The target was a guanylate cyclase domain-containing protein from Thermoplasmata, possibly a single domain of the full protein.

Target sequence: MSERDRKRIPPDKLLTLSNGYTQRISAIFVDIRNSTELFAEKDRDMVTRIVRSFVSETIRIMKNDDSAEIGVRGDCVYGIYSTPDGEKVCQVFEIAYNVNTLMILLNRHYRSKHYPEIKIGIGLATAEDLVVKTAAKGTGVSAKVWIGKAVTTASNLSKYGNKERIKPIVMSDRFYRTLSKRLQIYGLTGQDFSQKTFDGLHVYHCDITNAEFEKWISENVRK

The starting design was a 65-residue minibinder: SFTKEEEDAYQQMKLALGQAGIDPRKVPPEDQEALREFLKEVYRKMMGEDISDEEIDRYIKRLQQ

Folding the sequences together gives this model.
């Protein structure tokens, strides 16, 4: 009787995926390098402060668009964006290099507090993913679930950034091909990007930053 | 033990559960069959084909570790 008194979400509503629609999206996944080893012998309060500030500031950059769907899984932060055209894909690239630049700011603060500095990997991909809804009974809010190559590729690529000579930002071939048509907007050329193959995936990687943000950091934040 | 294709499916299942707000380690016994059917549906939507009960249990075991 007491077990039946608790509110339960009916299994068919909670665990049933509705028919969905295909959406052209881009996904960004941001992950701290070697976080288990990095924090293994550190004060728990210090680790919490580092992870909270990283997550909070990364979300702030990702939320610059009302259409952003943002998630957090431990020290991994991801964003999903509707990108029906190349201009919108480029806006997700801007989020990526702003997050990359944020690390300069955060690491200066961590260093000043004698905290360990962090490195991140950033994965970018664009594709037509399936968007489905689940019923989140008891909350009045349905959850969206993205299924496909944008989210899975971006998640996988984030694991390679800042490892074994791979630069922080790693993007799928399709993401790069879309971005490459508009590189002049950023004062960039194909020479600013390196190529690599990972398990049959052809990818591009870079260490691009926001020049104005980086200049502001150098002028206003102690090294 | 997991192939690249299986690892991709596993990662998709983790993401789908997270987006749905479901912790697979905290699903009560009476809801375990519903969890299985949810994950089979994620697999079908991703892969375009059905997965057997025996095979989906390999994913569930890993998700509940």
């Amino acid at each position: 009787m007491s077990e039946r008194d608790r509110k339960r979400i009916p299994p068919d509503k909670l665990l049933t995926l509705s028919n969905g629609y295909t959406q052209r999206i881009s996904a960004i996944f941001v992950d701290i390098r070697n976080s288990t080893e990095l924090f293994a012998e550190k004060d728990r309060d210090m680790v919490t402060r580092i992870v909270r500030s990283f997550v909070s500031e990364t979300i702030r950059i990702m939320k610059n668009d009302d259409s952003a769907e943002i998630g957090v899984r431990g020290d991994c932060v991801y964003g999903i964006y509707s990108t029906p055209d190349g201009e919108k894909v480029c806006q997700v690239f801007e989020i990526a290099y702003n997050v990359n630049t944020l690390m300069i700011l955060l690491n200066r603060h961590y260093r000043s507090k004698h905290y360990p500095e962090i490195k991140i990997g950033i994965g970018l991909a664009t594709a037509e993913d399936l968007v489905v809804k689940t019923a989140a009974k008891g909350t009045g809010v349905s959850a969206k679930v993205w299924i496909g190559k944008a989210v899975t590729t971006a998640s996988n690529l984030s694991k390679y950034g800042n490892k074994e000579r791979i630069k922080p930002i790693v993007m799928s071939d399709r993401f790069y091909r879309t971005l490459s048509k508009r590189l002049q907007i950023y004062g960039l050329t194909g020479q600013d990007f390196s190529q690599k193959t990972f398990d049959g995936l052809h990818v591009y990687h870079c260490d691009i930053t926001n020049a104005e943000f980086e200049k502001w950091i150098s002028e206003n934040v102690r090294k | 033990s997991f192939t690249k294709e299986e690892e991709d499916a596993y990662q998709q299942m983790k993401l789908a559960l997270g987006q749905a707000g479901i912790d697979p380690r905290k699903v009560p016994p009476e809801d375990q069959e519903a969890l299985r059917e949810f994950l089979k549906e994620v697999y079908r939507k991703m892969m375009g084909e059905d997965i057997s009960d025996e095979e989906i249990d390999r994913y569930i075991k890993r998700l509940q570790q």

The site combined target strand residues, including Phe29, Arg73, Tyr78, Leu130 and Val145 through Ile147, with helical ones such as Val151, Thr152 and Asn156. The binder met it mainly with its first two helices. Each variant was made from the incumbent, the best design so far, and compared with it. All structures and binding changes here were computed, not observed in experiments.

## Variant 1: positions 15 and 34

Here methionine in place of Leu15, with tryptophan in place of Ala34, lowered predicted binding. The binder's Leu15 had rested against the target's Tyr78 and Val151, whereas methionine lay against Phe29. Tryptophan built a marginal contact with the target's own Leu15 into real packing. Giving up the branched leucine's fit may have outweighed that gain, but the changes were not separated.

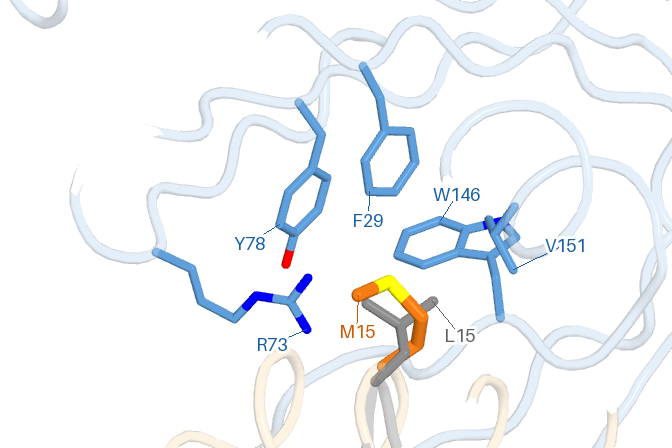
Methionine in place of Leu15 near the target's Phe29, Tyr78 and Val151, with the old side chain gray, the new one orange and target residues blue. Each close-up shows one of several predicted models, with close polar atoms joined by dashes; a bond that most other predictions lack is treated as absent in the text.

## Variant 2: positions 14 and 46

Glutamine in place of Lys14 and phenylalanine in place of Met46 favorably shifted modelled binding. Lysine had put a positive charge beside the target's Arg73, and neutral glutamine presumably relieved the repulsion. Methionine had packed only on the target's Ile147, while the broad ring also covered Gly148 and Thr152. Either could have helped, and both were carried forward.

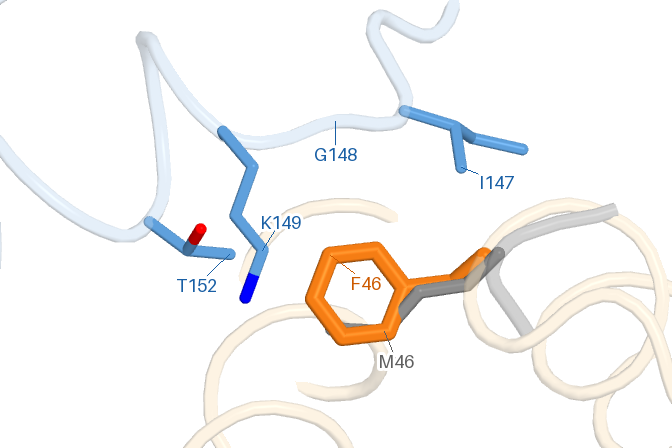
Phenylalanine in place of Met46, with the target's Ile147, Gly148 and Thr152.

## Variant 3: position 11

With alanine in place of Gln11, predicted binding was essentially unaffected. Glutamine had hydrogen-bonded to the target's Ser155 and Asn156, and alanine merely grazed Asn156. Such bonds can be worth little when water is an equally good partner. The incumbent stayed.

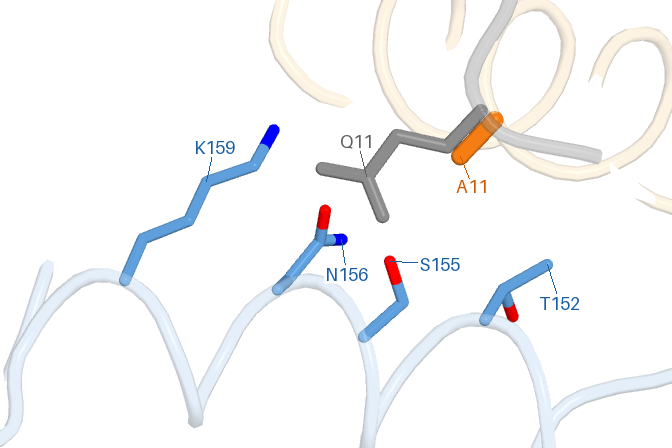
Alanine in place of Gln11, near the target's Ser155 and Asn156.

## Variant 4: positions 14 and 41

After tyrosine replaced Gln14 and leucine replaced Glu41, the computed affinity was lower. Tyrosine packed on the target's Arg73 and hydrogen-bonded to it through the binder's backbone, where glutamine had hardly reached it. Glutamate, however, had both packed on the target's Leu17 and bonded to its backbone. Leucine has no polar tip and only brushed Leu17, a possible source of the loss.

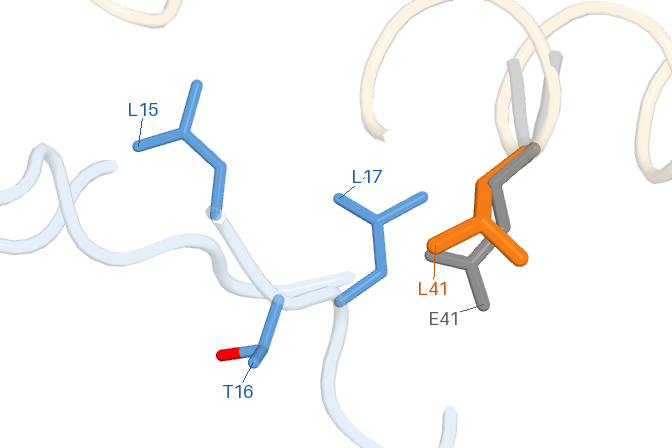
Leucine in place of Glu41, beside the target's Leu15, Thr16 and Leu17.

## Variant 5: position 34

Valine in place of Ala34 was about neutral for predicted binding. Alanine had skimmed the target's Leu15, and valine added equally faint contacts with Ile9 and Lys13. The extra carbons apparently buried too little surface to matter, and alanine was kept.

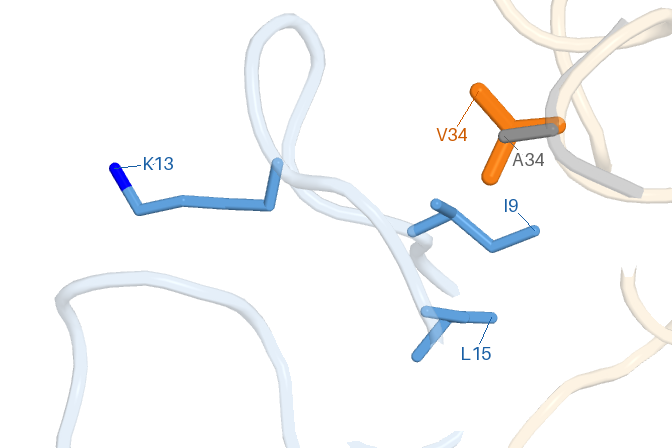
Valine in place of Ala34, with the target's Ile9, Lys13 and Leu15.

## Variant 6: positions 4 and 31

Here arginine in place of Lys4, with proline in place of Asp31, lowered modelled binding. Arginine formed a salt bridge with the target's Asp199, which lysine had only grazed in the incumbent. Aspartate's packing and salt bridge with the target's Lys137 disappeared, and proline held no lasting contact. The exchange of ion pairs may have been unequal, or proline may have strained the second helix.

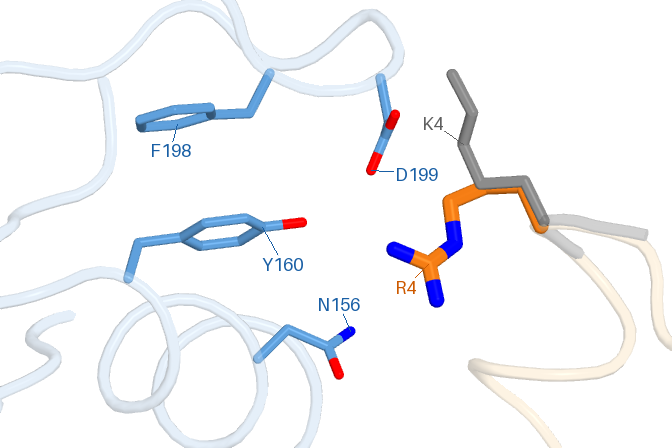
Arginine in place of Lys4, near the target's Phe198 and Asp199.

## Variant 7: positions 19 and 42

Lysine in place of Gln19 and isoleucine in place of Val42 shifted predicted binding sharply for the worse. Lysine kept the packing on the target's Val145 and paired with Glu69, but lost glutamine's hydrogen bond to the Trp146 backbone. Isoleucine pressed on the target's Leu17, which valine had scarcely met. One plausible cost was holding a charge against a largely nonpolar patch.

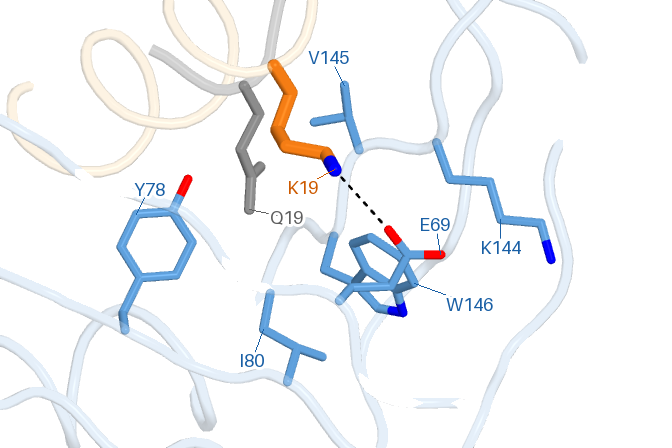
Lysine in place of Gln19, with the target's Glu69, Val145 and Trp146.

## Variant 8: positions 34 and 46

With glutamate in place of Ala34 and leucine in place of Phe46, computed binding hardly moved. Position 34 swapped a faint contact with the target's Leu15 for one with Lys137. Leucine still covered the target's Ile147 and Gly148, though not Thr152, suggesting that an aromatic ring was not essential. Neither change was kept.

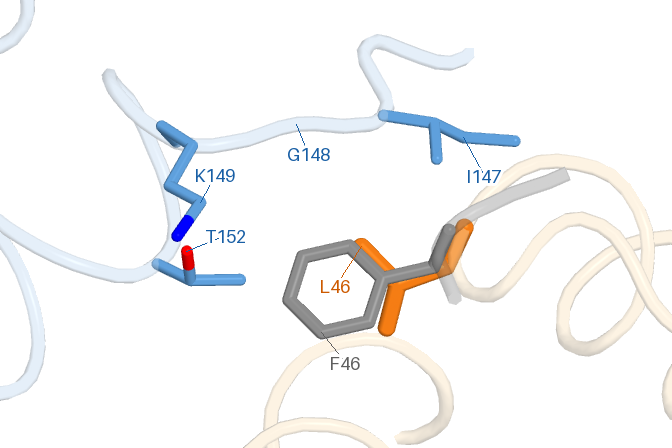
Leucine in place of Phe46, near the target's Ile147, Gly148 and Thr152.

## Variant 9: positions 18 and 45

After asparagine replaced Gly18 and leucine replaced Lys45, the predicted affinity was higher. Glycine had made no stable contact, while asparagine hydrogen-bonded to the target's Tyr78 and the backbone of Val72. Lysine had lain across the target's Leu17, Leu130, Val132 and Ile147. Leucine kept all but Val132 and brought no charge to that greasy surface, which probably suited it better. The pair entered the incumbent together, so the credit could not be divided.

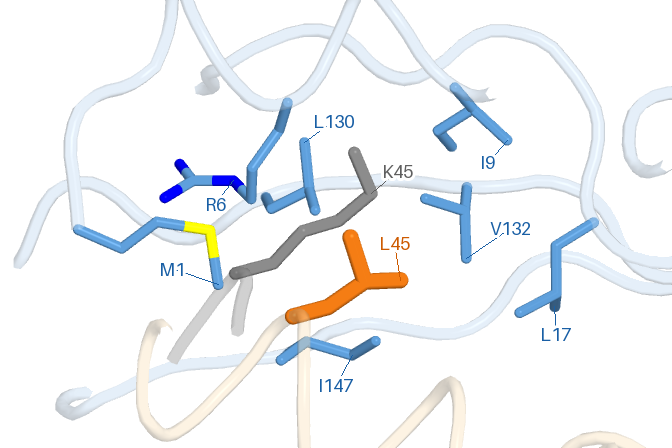
Leucine in place of Lys45, among the target's Leu17, Leu130, Val132 and Ile147.

## Variant 10: positions 15 and 19

Aspartate in place of the binder's Leu15, with methionine in place of Gln19, badly hurt predicted binding. Leucine had been nestled against the target's Phe29 and Val151, and glutamine against Val145 and the Trp146 backbone. The variant could not be placed reliably, so its contacts were unknown. Burying a carboxylate among nonpolar residues is costly, which made aspartate the likelier cause.

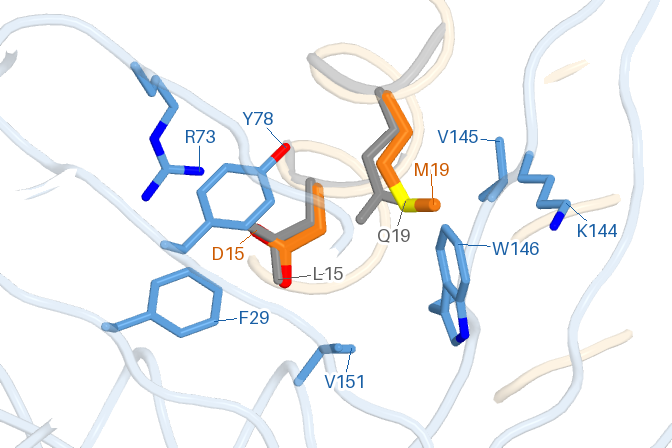
Methionine in place of Gln19 and aspartate in place of Leu15, laid onto the incumbent's pose near the target's Phe29, Val145 and Val151.

## Variant 11: positions 44 and 45

Here leucine in place of Arg44, with tryptophan in place of Leu45, lowered computed binding. Neither residue at 44 engaged the target consistently. Tryptophan met the target's Leu17, Leu130 and Ile147 just as leucine had, so the contacts did not explain the decline. Its bulk may have fitted less well.

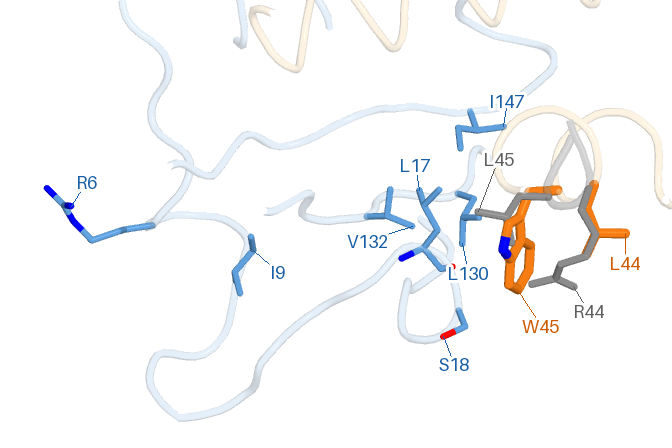
Tryptophan in place of Leu45 and leucine in place of Arg44, with the target's Leu17, Leu130 and Ile147.

## Variant 12: positions 8 and 15

Arginine in place of Asp8 and asparagine in place of the binder's Leu15 caused a large unfavorable shift in modelled binding. No trustworthy pose emerged. Aspartate had formed a salt bridge with the target's Lys149 and a hydrogen bond with Asn156, so arginine could have turned attraction into repulsion. Asparagine, though uncharged, was also a polar substitute for leucine against the target's Phe29 and Val151.

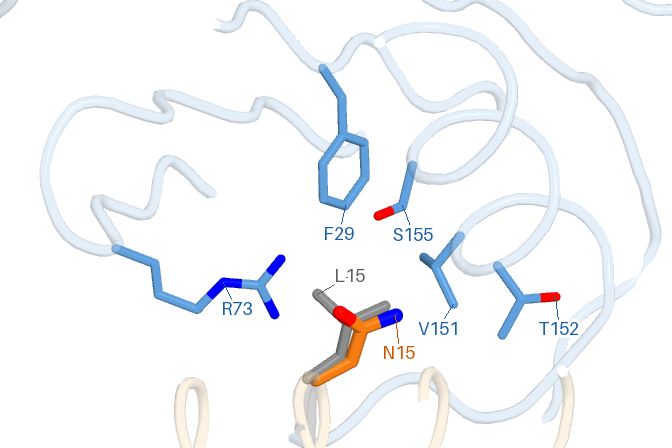
Asparagine in place of Leu15, laid onto the incumbent's pose near the target's Phe29 and Val151.

## Variant 13: position 11

With alanine in place of Gln11, now in the updated incumbent, predicted binding was about unchanged. The hydrogen bonds to the target's Ser155 and Asn156 gave way to packing on Thr152, and the binder's Leu15 gained contact with the target's Tyr78. Those bonds again seemed dispensable, but with nothing gained overall, glutamine remained.

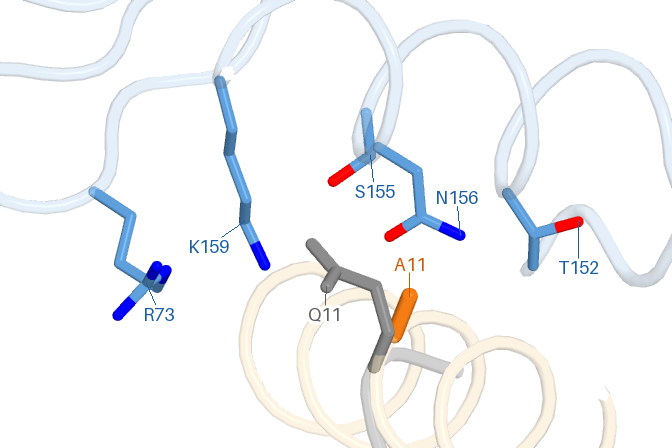
Alanine in place of Gln11, with the target's Thr152, Ser155 and Asn156.

## Variant 14: positions 44 and 45

After tryptophan replaced Arg44 and phenylalanine replaced Leu45, the expected affinity was much lower. Tryptophan only skimmed the target's Arg4 and Arg8, from a position previously without firm contact. Phenylalanine retained leucine's partners, the target's Leu17, Leu130 and Ile147. The contacts left the large drop unexplained, though a ring at 45 had again accompanied a loss.

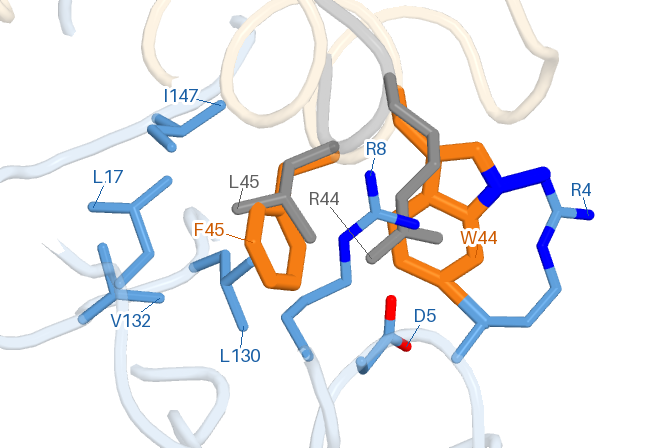
Phenylalanine in place of Leu45 and tryptophan in place of Arg44, with the target's Arg4, Arg8, Leu17, Leu130 and Ile147.

## Variant 15: position 19

Methionine in place of Gln19 helped predicted binding. It gave up the hydrogen bond to the target's Trp146 backbone but extended the packing from Val145 to Tyr78, Trp146 and Val151. A flexible nonpolar chain apparently filled this patch well, even though the binder's Asp8 lost its bond to the target's Asn156. The change was carried forward, and its effect alone pointed to aspartate as the problem in variant 10.

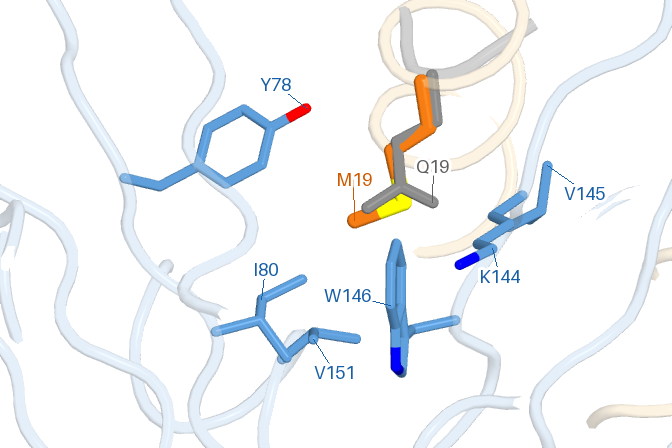
Methionine in place of Gln19, among the target's Tyr78, Val145, Trp146 and Val151.

## Variant 16: positions 15 and 45

Here tyrosine in place of the binder's Leu15, with glutamine in place of Leu45, greatly lowered modelled binding. Tyrosine kept the target's Phe29 and Val151, lost Thr152, reached Tyr78 and hydrogen-bonded to Ser155. The pose shifted, however, and the binder's Gln11 lost its own bond to that serine. Glutamine at 45 set a polar amide where leucine had met the target's Leu130 and Ile147. Crowding at one position and mismatched polarity at the other could both have contributed.

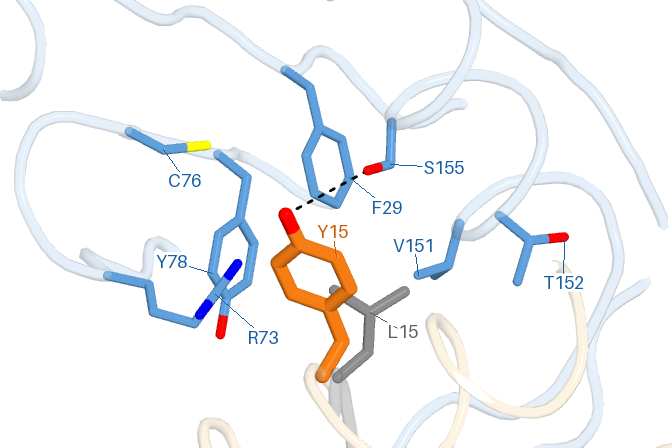
Tyrosine in place of Leu15, with the target's Phe29, Tyr78, Val151 and Ser155.

## Variant 17: position 25

Glutamate in place of Arg25 left predicted binding about where it was. This binder loop position had no persistent target contact with either residue, which probably explained why reversing its charge mattered so little. The incumbent stood.

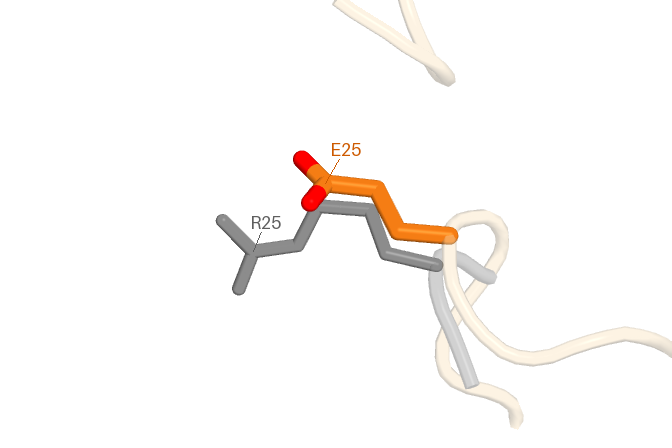
Glutamate in place of Arg25, with no target residue close enough to be drawn.

## Variant 18: positions 45 and 46

With tyrosine in place of Leu45 and methionine in place of Phe46, computed binding suffered heavily. Tyrosine added the target's Val132 to leucine's contacts with Leu130 and Ile147. Methionine barely reached Ile147 and lost phenylalanine's cover of Gly148 and Thr152. An awkward ring at 45, thinner packing at 46, or both may have been responsible.

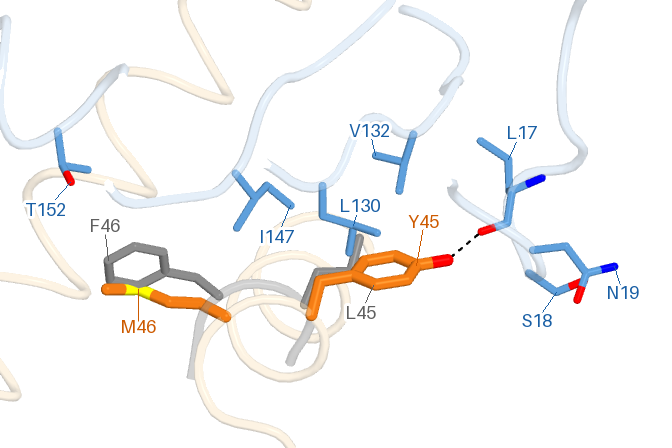
Tyrosine in place of Leu45 and methionine in place of Phe46, with the target's Leu130, Val132, Ile147 and Thr152.

## The resulting design

The best design overall was variant 15: SFTKEEEDAYQQMQLALNMAGIDPRKVPPEDQEALREFLKEVYRLFMGEDISDEEIDRYIKRLQQ

It differed from the start by Gln14, Asn18, Met19, Leu45 and Phe46. Its predicted binding was far better, and its interface was modelled with confidence.

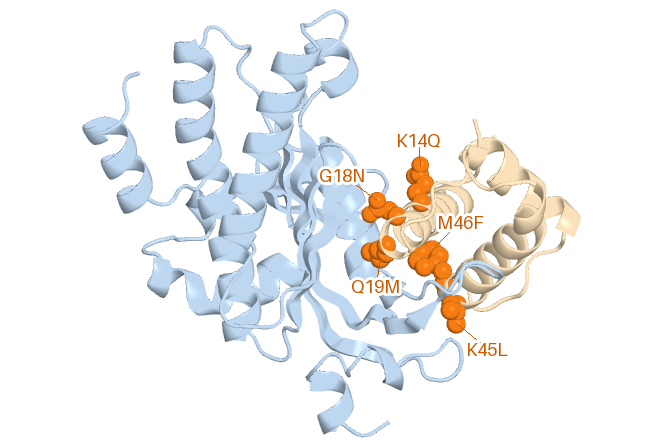
The whole final complex, with the target pale blue, the binder pale orange and the side chains that differ from the start as orange spheres.

## What the target wanted

The predictions favored nonpolar side chains of fitting size at four binder positions: Leu15 against the target's Phe29 and Val151, Met19 against Tyr78, Val145 and Trp146, Leu45 against Leu130 and Ile147, and Phe46 over Ile147, Gly148 and Thr152. Leucine also appeared tolerable at 46. Only the gain from Met19 was isolated.

Around this core, the favored binder had Asn18 hydrogen-bonded to the target's Tyr78 and an uncharged Gln14 near Arg73. The binder's Gln12, bonded to the target backbone at Trp146 and Gly148, and Phe38, resting on the target's Thr134, were never varied. Binder positions 11, 25 and 34 accepted some substitutions with little effect.

The predictions argued against polar or aromatic replacements for leucine at binder positions 15 and 45, lysine at 19, and disturbing the acidic residues at 8, 31 and 41, although each came paired with another change. Extra contacts often accompanied weaker predicted binding, so matching the target's shape and polarity seemed to count for more than touching more of it.